Our starting design is a 67-residue minibinder that sits edge to edge with a strand of its target, a NUDIX hydrolase from Streptomyces. Nothing here is measured: every structure and every outcome is a computed prediction.

The target: MPPTPLIYGLAHITDTDGRLLMFKSGAGKWRLPGGPALREETARNAMAYYTRRDLHIRIEPRFVLGMELIHESRSTAHLFACTPLHADDIARIKLPGARSDIAAFAFVDYPGIAEGVSPHEHRLVTEAARALRGARAT

The starting binder: MEKIKFYALNDPEKVFTLEVKEEKGDTYIAEQILKGKVLFQVIITKEWFEEIKKGGFETVGYRLVYE

Modelled complex:
């Protein structure tokens, strides 16, 4: 029996200036790094697997920033706060190659790409940013 | 080197420039610019950059500004 509900592990990865890492597929919208947890895999392990596969770097998850229920697919996305990347780590990022759908990536000041992001990821990032902004609101 | 101009269909008053600054293997290192200010750096495959120039952005909700 196929598991209809999916659990996604997504990564909130920034550079040291707080700019958010986003991927762009050639046919799709900007998206967060990560992917579906399969079988008995946890969302954390899925996030770690996809970020290592797609970025060729080690990403250290710290804690869950947020969670979003995606009604259309009956899926749950978990957004993990990750250790910021330094310039040396960023320099080692490689696009995965010809068999990947990833055509671009950028570290963005999020408002600059909001119109190109899916509604559920927009909500996740916006709520995470609001939480972080609230923590340093002075 | 090369640059393209485009806008998102849901925010057409913002006209962006994507300007190639460096070539690195199968990718370009480019800057996305709005009103003369660099917003962020984009690492983009050469294949997708060429598709954009041929109007490929329209399939993802952007439109080229041809000059």
């Amino acid at each position: 029996m196929p598991p209809t509900p999916l659990i996604y592990g997504l990564a909130h990865i920034t550079d040291t200036d707080g700019r958010l890492l986003m991927f762009k597929s050639g046919a799709g919208k900007w998206r967060l790094p990560g992917g579906p947890a399969l079988r008995e895999e946890t969302a954390r392990n899925a996030m770690a697997y996809y970020t290592r596969r797609d970025l060729h770097i080690r990403i250290e998850p710290r804690f869950v920033l947020g969670m979003e229920l995606i009604h259309e697919s009956r899926s749950t996305a978990h957004l993990f706060a990750c250790t910021p990347l330094h310039a040396d780590d960023i320099a080692r990022i490689k696009l995965p190659g010809a068999r990947s759908d990833i055509a671009a990536f950028a570290f963005v000041d999020y408002p600059g790409i909001a119109e190109g992001v899916s509604p559920h990821e927009h909500r996740l990032v916006t709520e995470a940013a609001r939480a972080l902004r609230g923590a340093r609101a002075t | 080197m090369e640059k393209i101009k485009f806008y998102a269909l849901n925010d057409p008053e913002k006209v962006f420039t994507l300007e190639v600054k460096e070539e690195k293997g199968d990718t370009y290192i480019a800057e996305q610019i709005l009103k003369g200010k660099v917003l962020f750096q984009v690492i983009i495959t050469k294949e997708w950059f060429e598709e954009i120039k041929k109007g490929g952005f329209e399939t993802v909700g952007y439109r080229l500004v041809y000059e």

The binder's fourth strand makes the pairing, with backbone hydrogen bonds from I43 to target F105 and from T45 to target A103. Along that strand, I44 rests on target A104, and F40 covers a hydrophobic patch formed by target A106, V108 and I113. From the binder's helix, W48 leans on target G26 and A103, while A8, on the first strand, meets target E115.

Each variant is built on the best design so far, which we call the parent. Residues are the binder's unless assigned to the target.

We begin with F16N and Y62A, and modeling suggests that the binder loses affinity. In the parent, F16 on the second strand grazes target E115, and Y62 on the fifth grazes target W30 and G116. Without these rings, the binder has no reliable placement. They may support its own fold, but we cannot separate their effects.

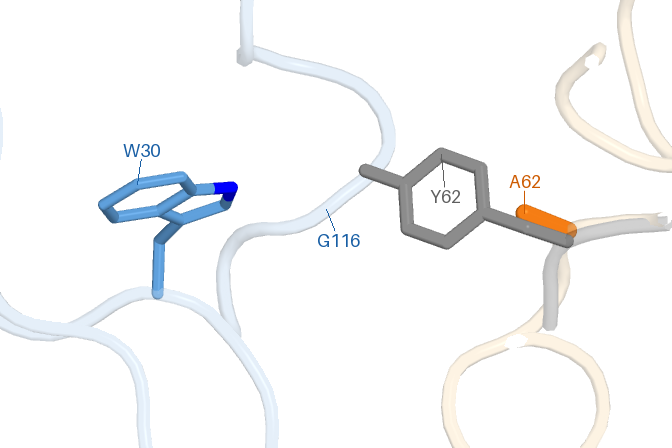
Y62A is overlaid on the parent's pose, with the old side chain gray, the new one orange, and target W30 and G116 blue. Only one of the repeated predictions is pictured each time, with dashes for its possible hydrogen bonds; only those that persist from model to model count as bonds in the text.

F40K with V60D: a probable impairment. F40 gives up its hydrophobic patch, the loop residue V60 only skims target A27 and G28, and the variant's position is uncertain. A charge on that patch is plausibly costly, though neither swap is tested alone.

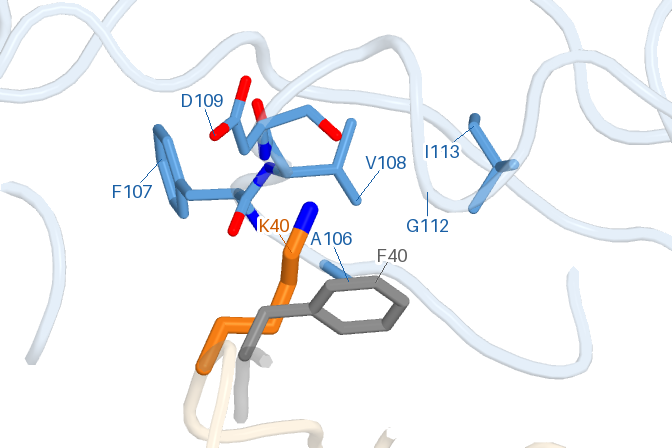
F40K is overlaid on the parent's pose beside target A106, V108 and I113.

Next we examine V42L with I43K. Predicted binding is diminished, and no clear docking emerges. Both sit on the pairing strand, V42 lightly touching target A104 through A106 and I43 lying against target F105. Valine and isoleucine branch close to the backbone and favor strands, so replacing them may loosen this edge.

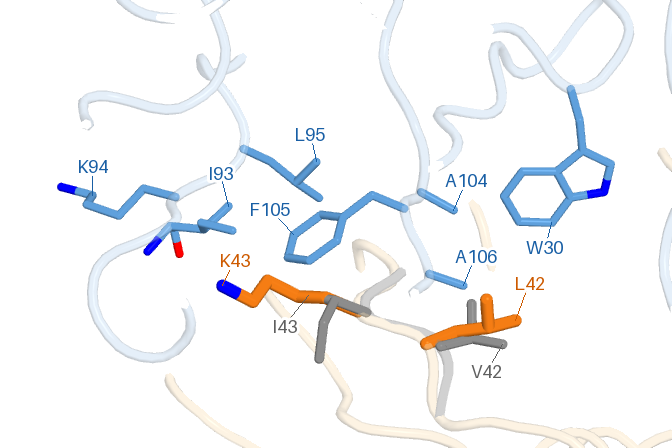
V42L and I43K are overlaid on the parent's pose near target W30, A104, F105 and A106.

The Y62E variant, set against the parent, is a weaker predicted binder. An acid replaces the ring that brushes target W30 and G116, and the complex becomes uncertain. That suggests the tyrosine matters more than its light contacts imply.

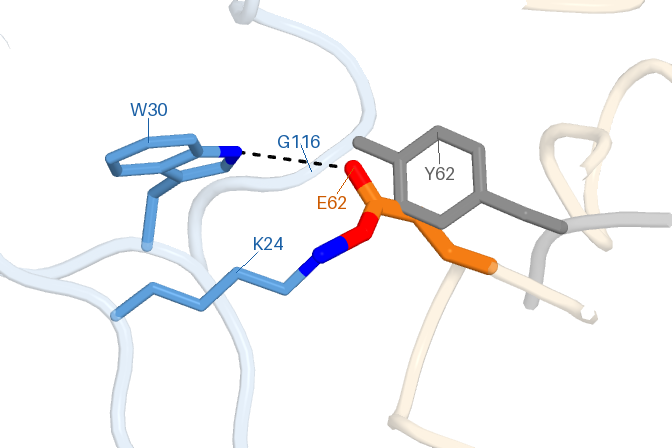
Y62E is shown with target K24, W30 and G116.

With T59M and V60W, modeling suggests a loss of affinity. The original loop residues both lightly touch target A27. The larger replacements might crowd this turn of the target, but there is no dependable structure to check.

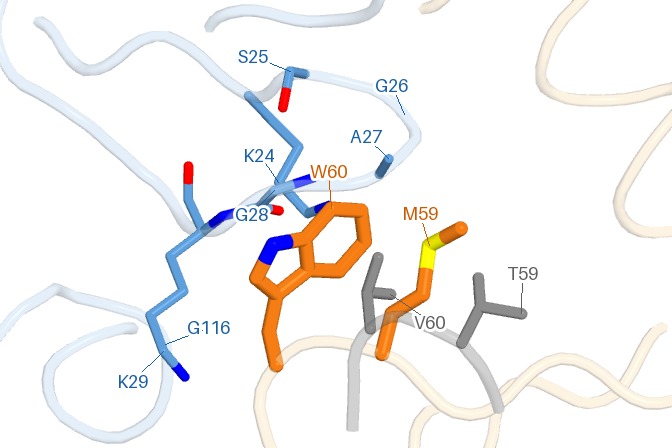
T59M and V60W are overlaid on the parent's pose along target K24 through K29.

F40I plus I43K: a probable setback for binding. Isoleucine stays hydrophobic but offers target A106, V108 and I113 less surface than the ring does, while lysine brings a charge beside target F105. Either could explain why the variant finds no settled position.

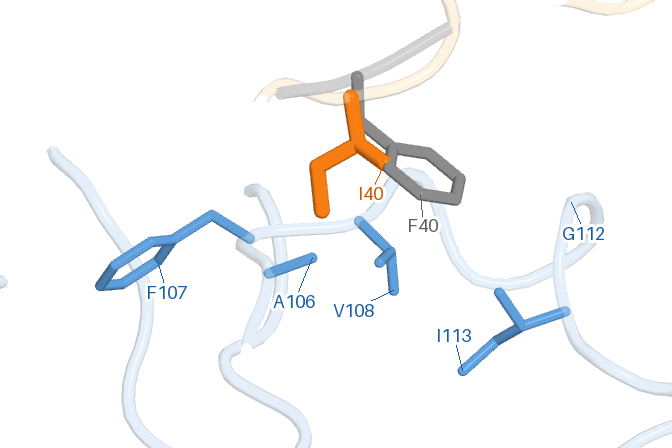
F40I is overlaid on the parent's pose near target A106, V108 and I113.

Now consider N10R with Q41L. Binding is expected to weaken. N10, in a loop, grazes target E115, and Q41, on the pairing strand, grazes target F105 through F107. The variant cannot be placed reliably, and these faint contacts do not explain the loss.

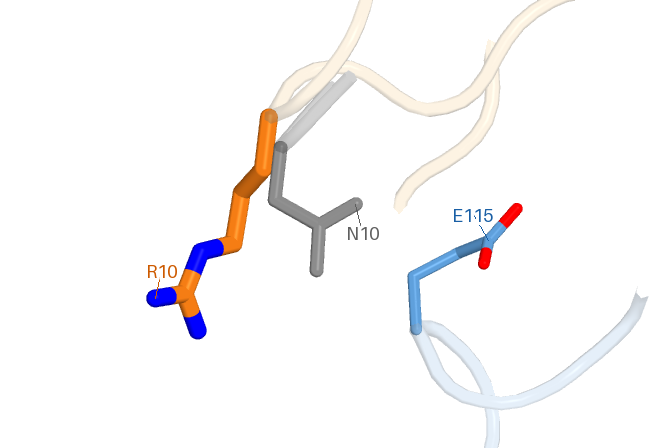
N10R is overlaid on the parent's pose beside target E115.

The Q41K variant is modeled as a weaker binder than the parent. Its docking is uncertain too, and since the glutamine hardly engages the target, the contacts offer no explanation.

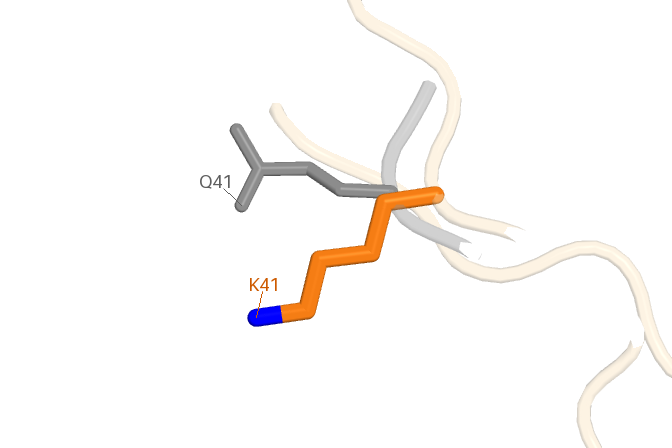
Q41K is shown with no target residue close enough to draw.

Modeling suggests that W48Y with V60D lowers affinity. Tyrosine offers a smaller ring where tryptophan covers target G26 and A103, and aspartate puts a charge near target A27 and G28. Lost ring surface is a possible cause, but with paired swaps and no trustworthy pose, that remains a guess.

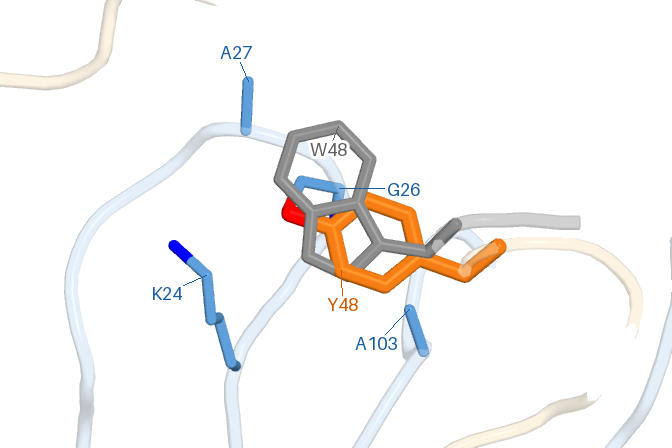
W48Y is shown with target K24, G26, A27 and A103.

T27S with V42A: probably an impairment. T27, on the third strand, just reaches target L95, and V42 skims target A104 through A106. Both swaps remove strand-favoring branches, which may be why no clear binding arrangement results.

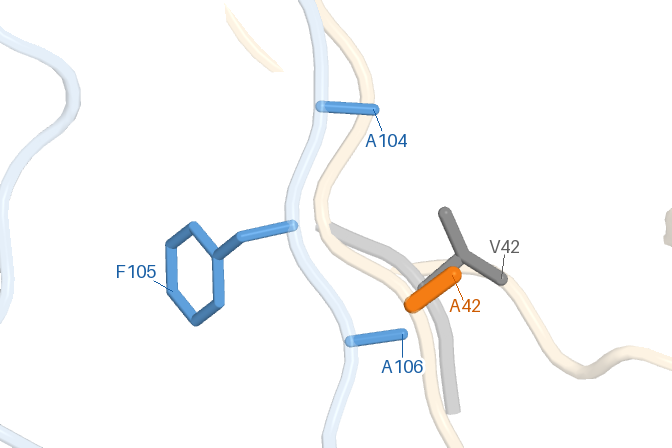
V42A is overlaid on the parent's pose beside target A104, F105 and A106.

Here we examine F6E with T45K. Predicted binding is greatly enhanced. On the first strand, F6 has no steady partner, whereas E6 forms a salt bridge with target K24. K45 keeps threonine's packing and backbone bond with target A103, and it reaches farther, lying along target L95 and I102 and hydrogen bonding to the backbone of target P96, G97 and I102. Lysine suits such a loop, with a greasy stem for side chains and an amine for carbonyls.

Elsewhere, A8 leaves target E115 and K14 settles against it, F40 gains target W30, and V42 closes onto target A106. We cannot divide the credit between the swaps, and both go forward in the new parent.

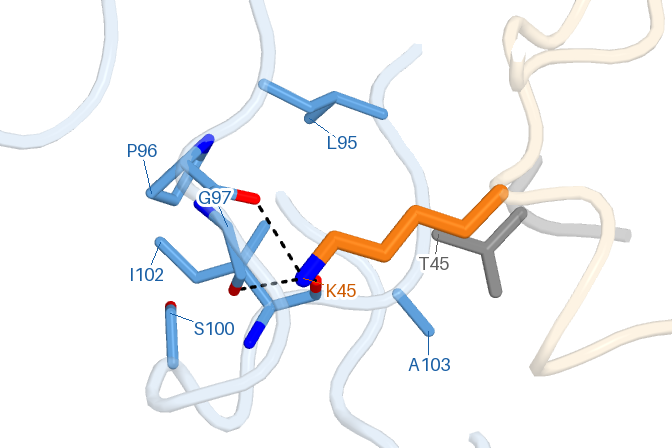
T45K is shown with target L95, P96, G97, I102 and A103.

The variant carrying V42Y and Y62R, set against this parent, is a far weaker predicted binder. In the parent, V42 fits against target A106, while Y62 rests on target E115 and G116 and hydrogen bonds to that glutamate. The variant has no convincing placement. Tyrosine may be too bulky at 42, and arginine may not replace the ring's packing at 62.

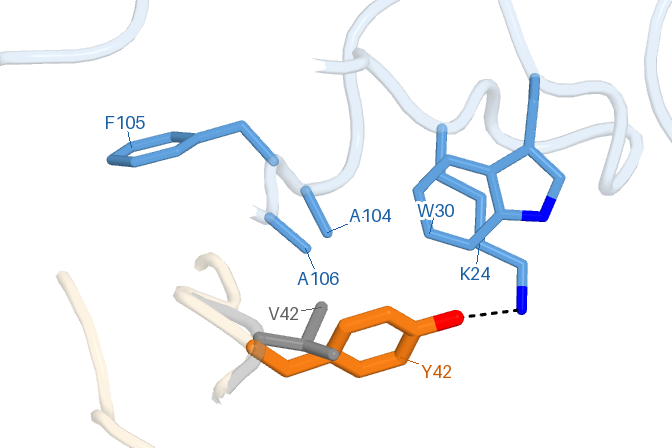
V42Y is shown with target K24, W30 and A104 through A106.

When V42L and I43K are made on the current parent, modeling suggests a large loss of affinity. L42 still meets target A106 and adds target W30, and K43 keeps both the backbone bond and the packing with target F105. Nearby, K45 loses its packing against target I102. These modest changes do not readily explain so large a drop.

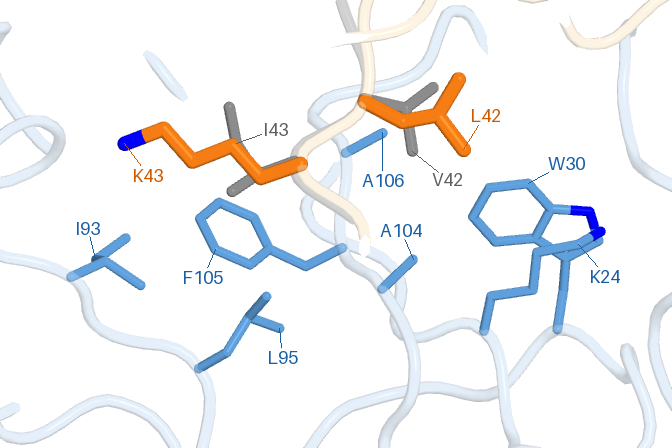
V42L and I43K are shown with target W30, L95, F105 and A106.

F40I with Q41F: a probable impairment, and a large one. The parent's F40 spans target W30, A106, V108 and I113, while Q41 makes only glancing contact. The variant's position is unresolved. Every variant replacing F40 has fared worse, which suggests that the ring matters, although each carries a second swap.

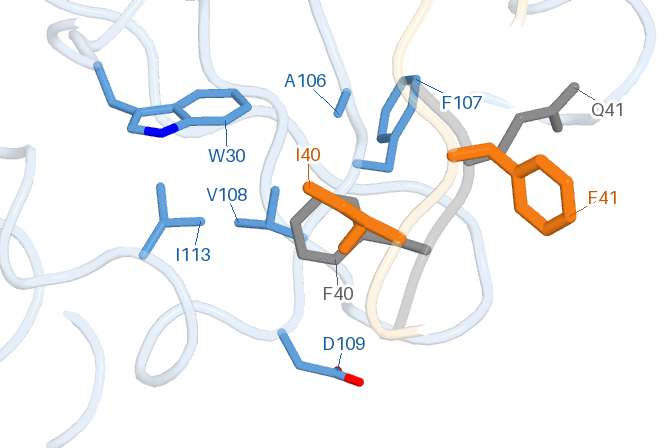
F40I and Q41F are shown with target W30, A106, F107, V108 and I113.

Now take F57V with V60D, both in a loop. Computed binding improves. F57 grazes target G26, whereas V57 has no steady contact. Position 60 shifts from brushing target E115 and G116 to brushing target K29, and T59 loses a hydrogen bond to the backbone of target A27.

An acid near a lysine may help, but the contacts are too light to settle it. V60D also appears in losing pairs earlier, so its partner swap or its background probably matters. This variant becomes the parent.

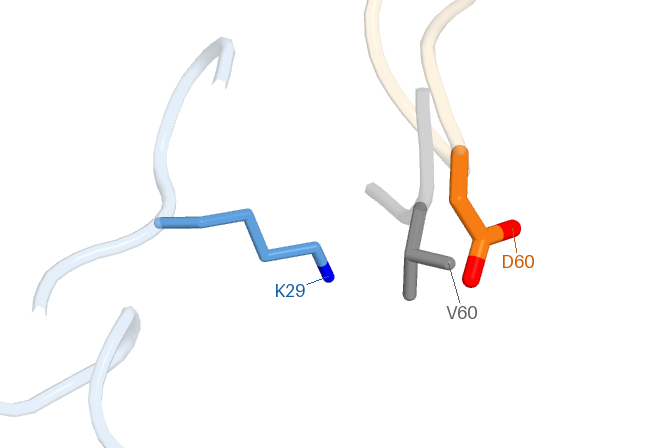
V60D is shown beside target K29, with the earlier binder overlaid on the new pose.

The K45L variant is predicted to bind about as well as its parent. Leucine gives up lysine's hydrogen bonds to target P96, G97 and I102, but keeps the backbone bond to target A103 and nestles against target L95, G97 and A103. E47 also gains a hydrogen bond to the backbone of target A98. Packing and this new bond may make up for the missing amine. The parent keeps K45.

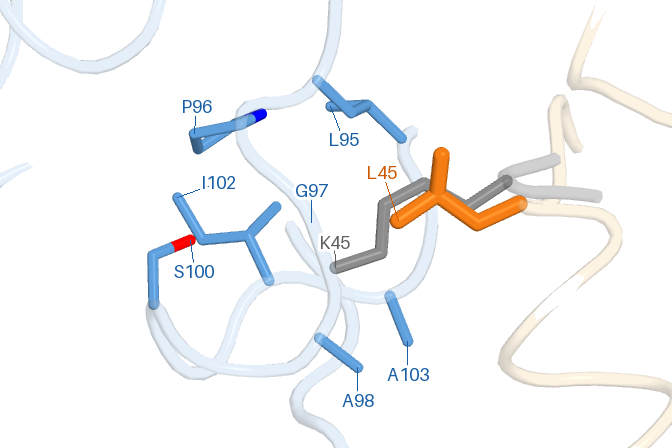
K45L is shown with target L95, G97, A98 and A103.

Modeling suggests that with L64Y, on the fifth strand, the binder gains affinity. Leucine presses on target A27, while tyrosine only skims target K24 and G28. Elsewhere, D60 gains a backbone-to-backbone hydrogen bond with target A27 and F16 settles onto target E115, although E47 loses its packing on target A98. The benefit may therefore be indirect, through a better-seated loop. The swap is kept.

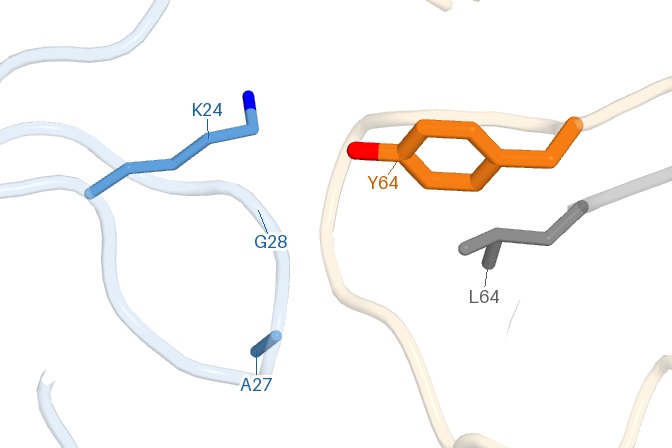
L64Y is shown with target K24, A27 and G28.

That gives us the best design overall, carrying F6E, T45K, F57V, V60D and L64Y. It has a confidently modeled interface and is predicted to bind far better than the start.

Its sequence: MEKIKEYALNDPEKVFTLEVKEEKGDTYIAEQILKGKVLFQVIIKKEWFEEIKKGGVETDGYRYVYE

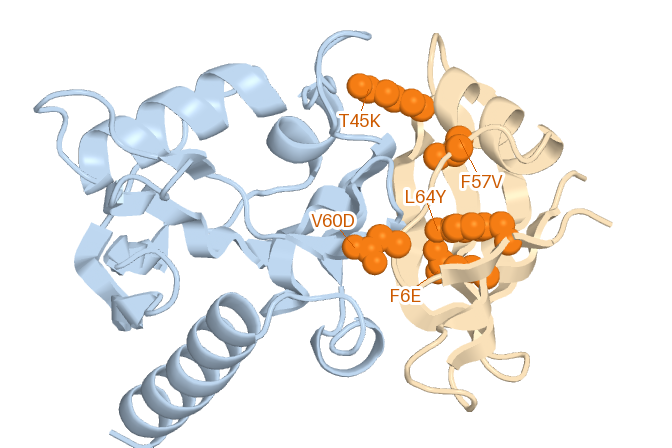
The whole final complex is shown with the target pale blue, the binder pale orange, and side chains that differ from the start as orange spheres.

So what does this target want? The predictions favor a strand that pairs with target A103 and F105, with branched hydrophobic residues at binder positions 42 to 44. At one end they favor phenylalanine at 40, over target W30, A106, V108 and I113. At the other they favor a side chain at 45 that reaches target L95, with lysine and leucine serving about equally, and tryptophan at 48 against target G26.

Around that core, the favored design matches charges, placing E6 by target K24, D60 by target K29 and K14 by target E115. It also has tyrosine at 62 to hydrogen bond with target E115, and tyrosine in preference to leucine at 64. The predictions argue against glutamate at 62 and lysine at 41. On the less certain evidence of paired swaps, they also argue against replacing the rings at 40 and 48, resizing V42, or putting lysine at 43.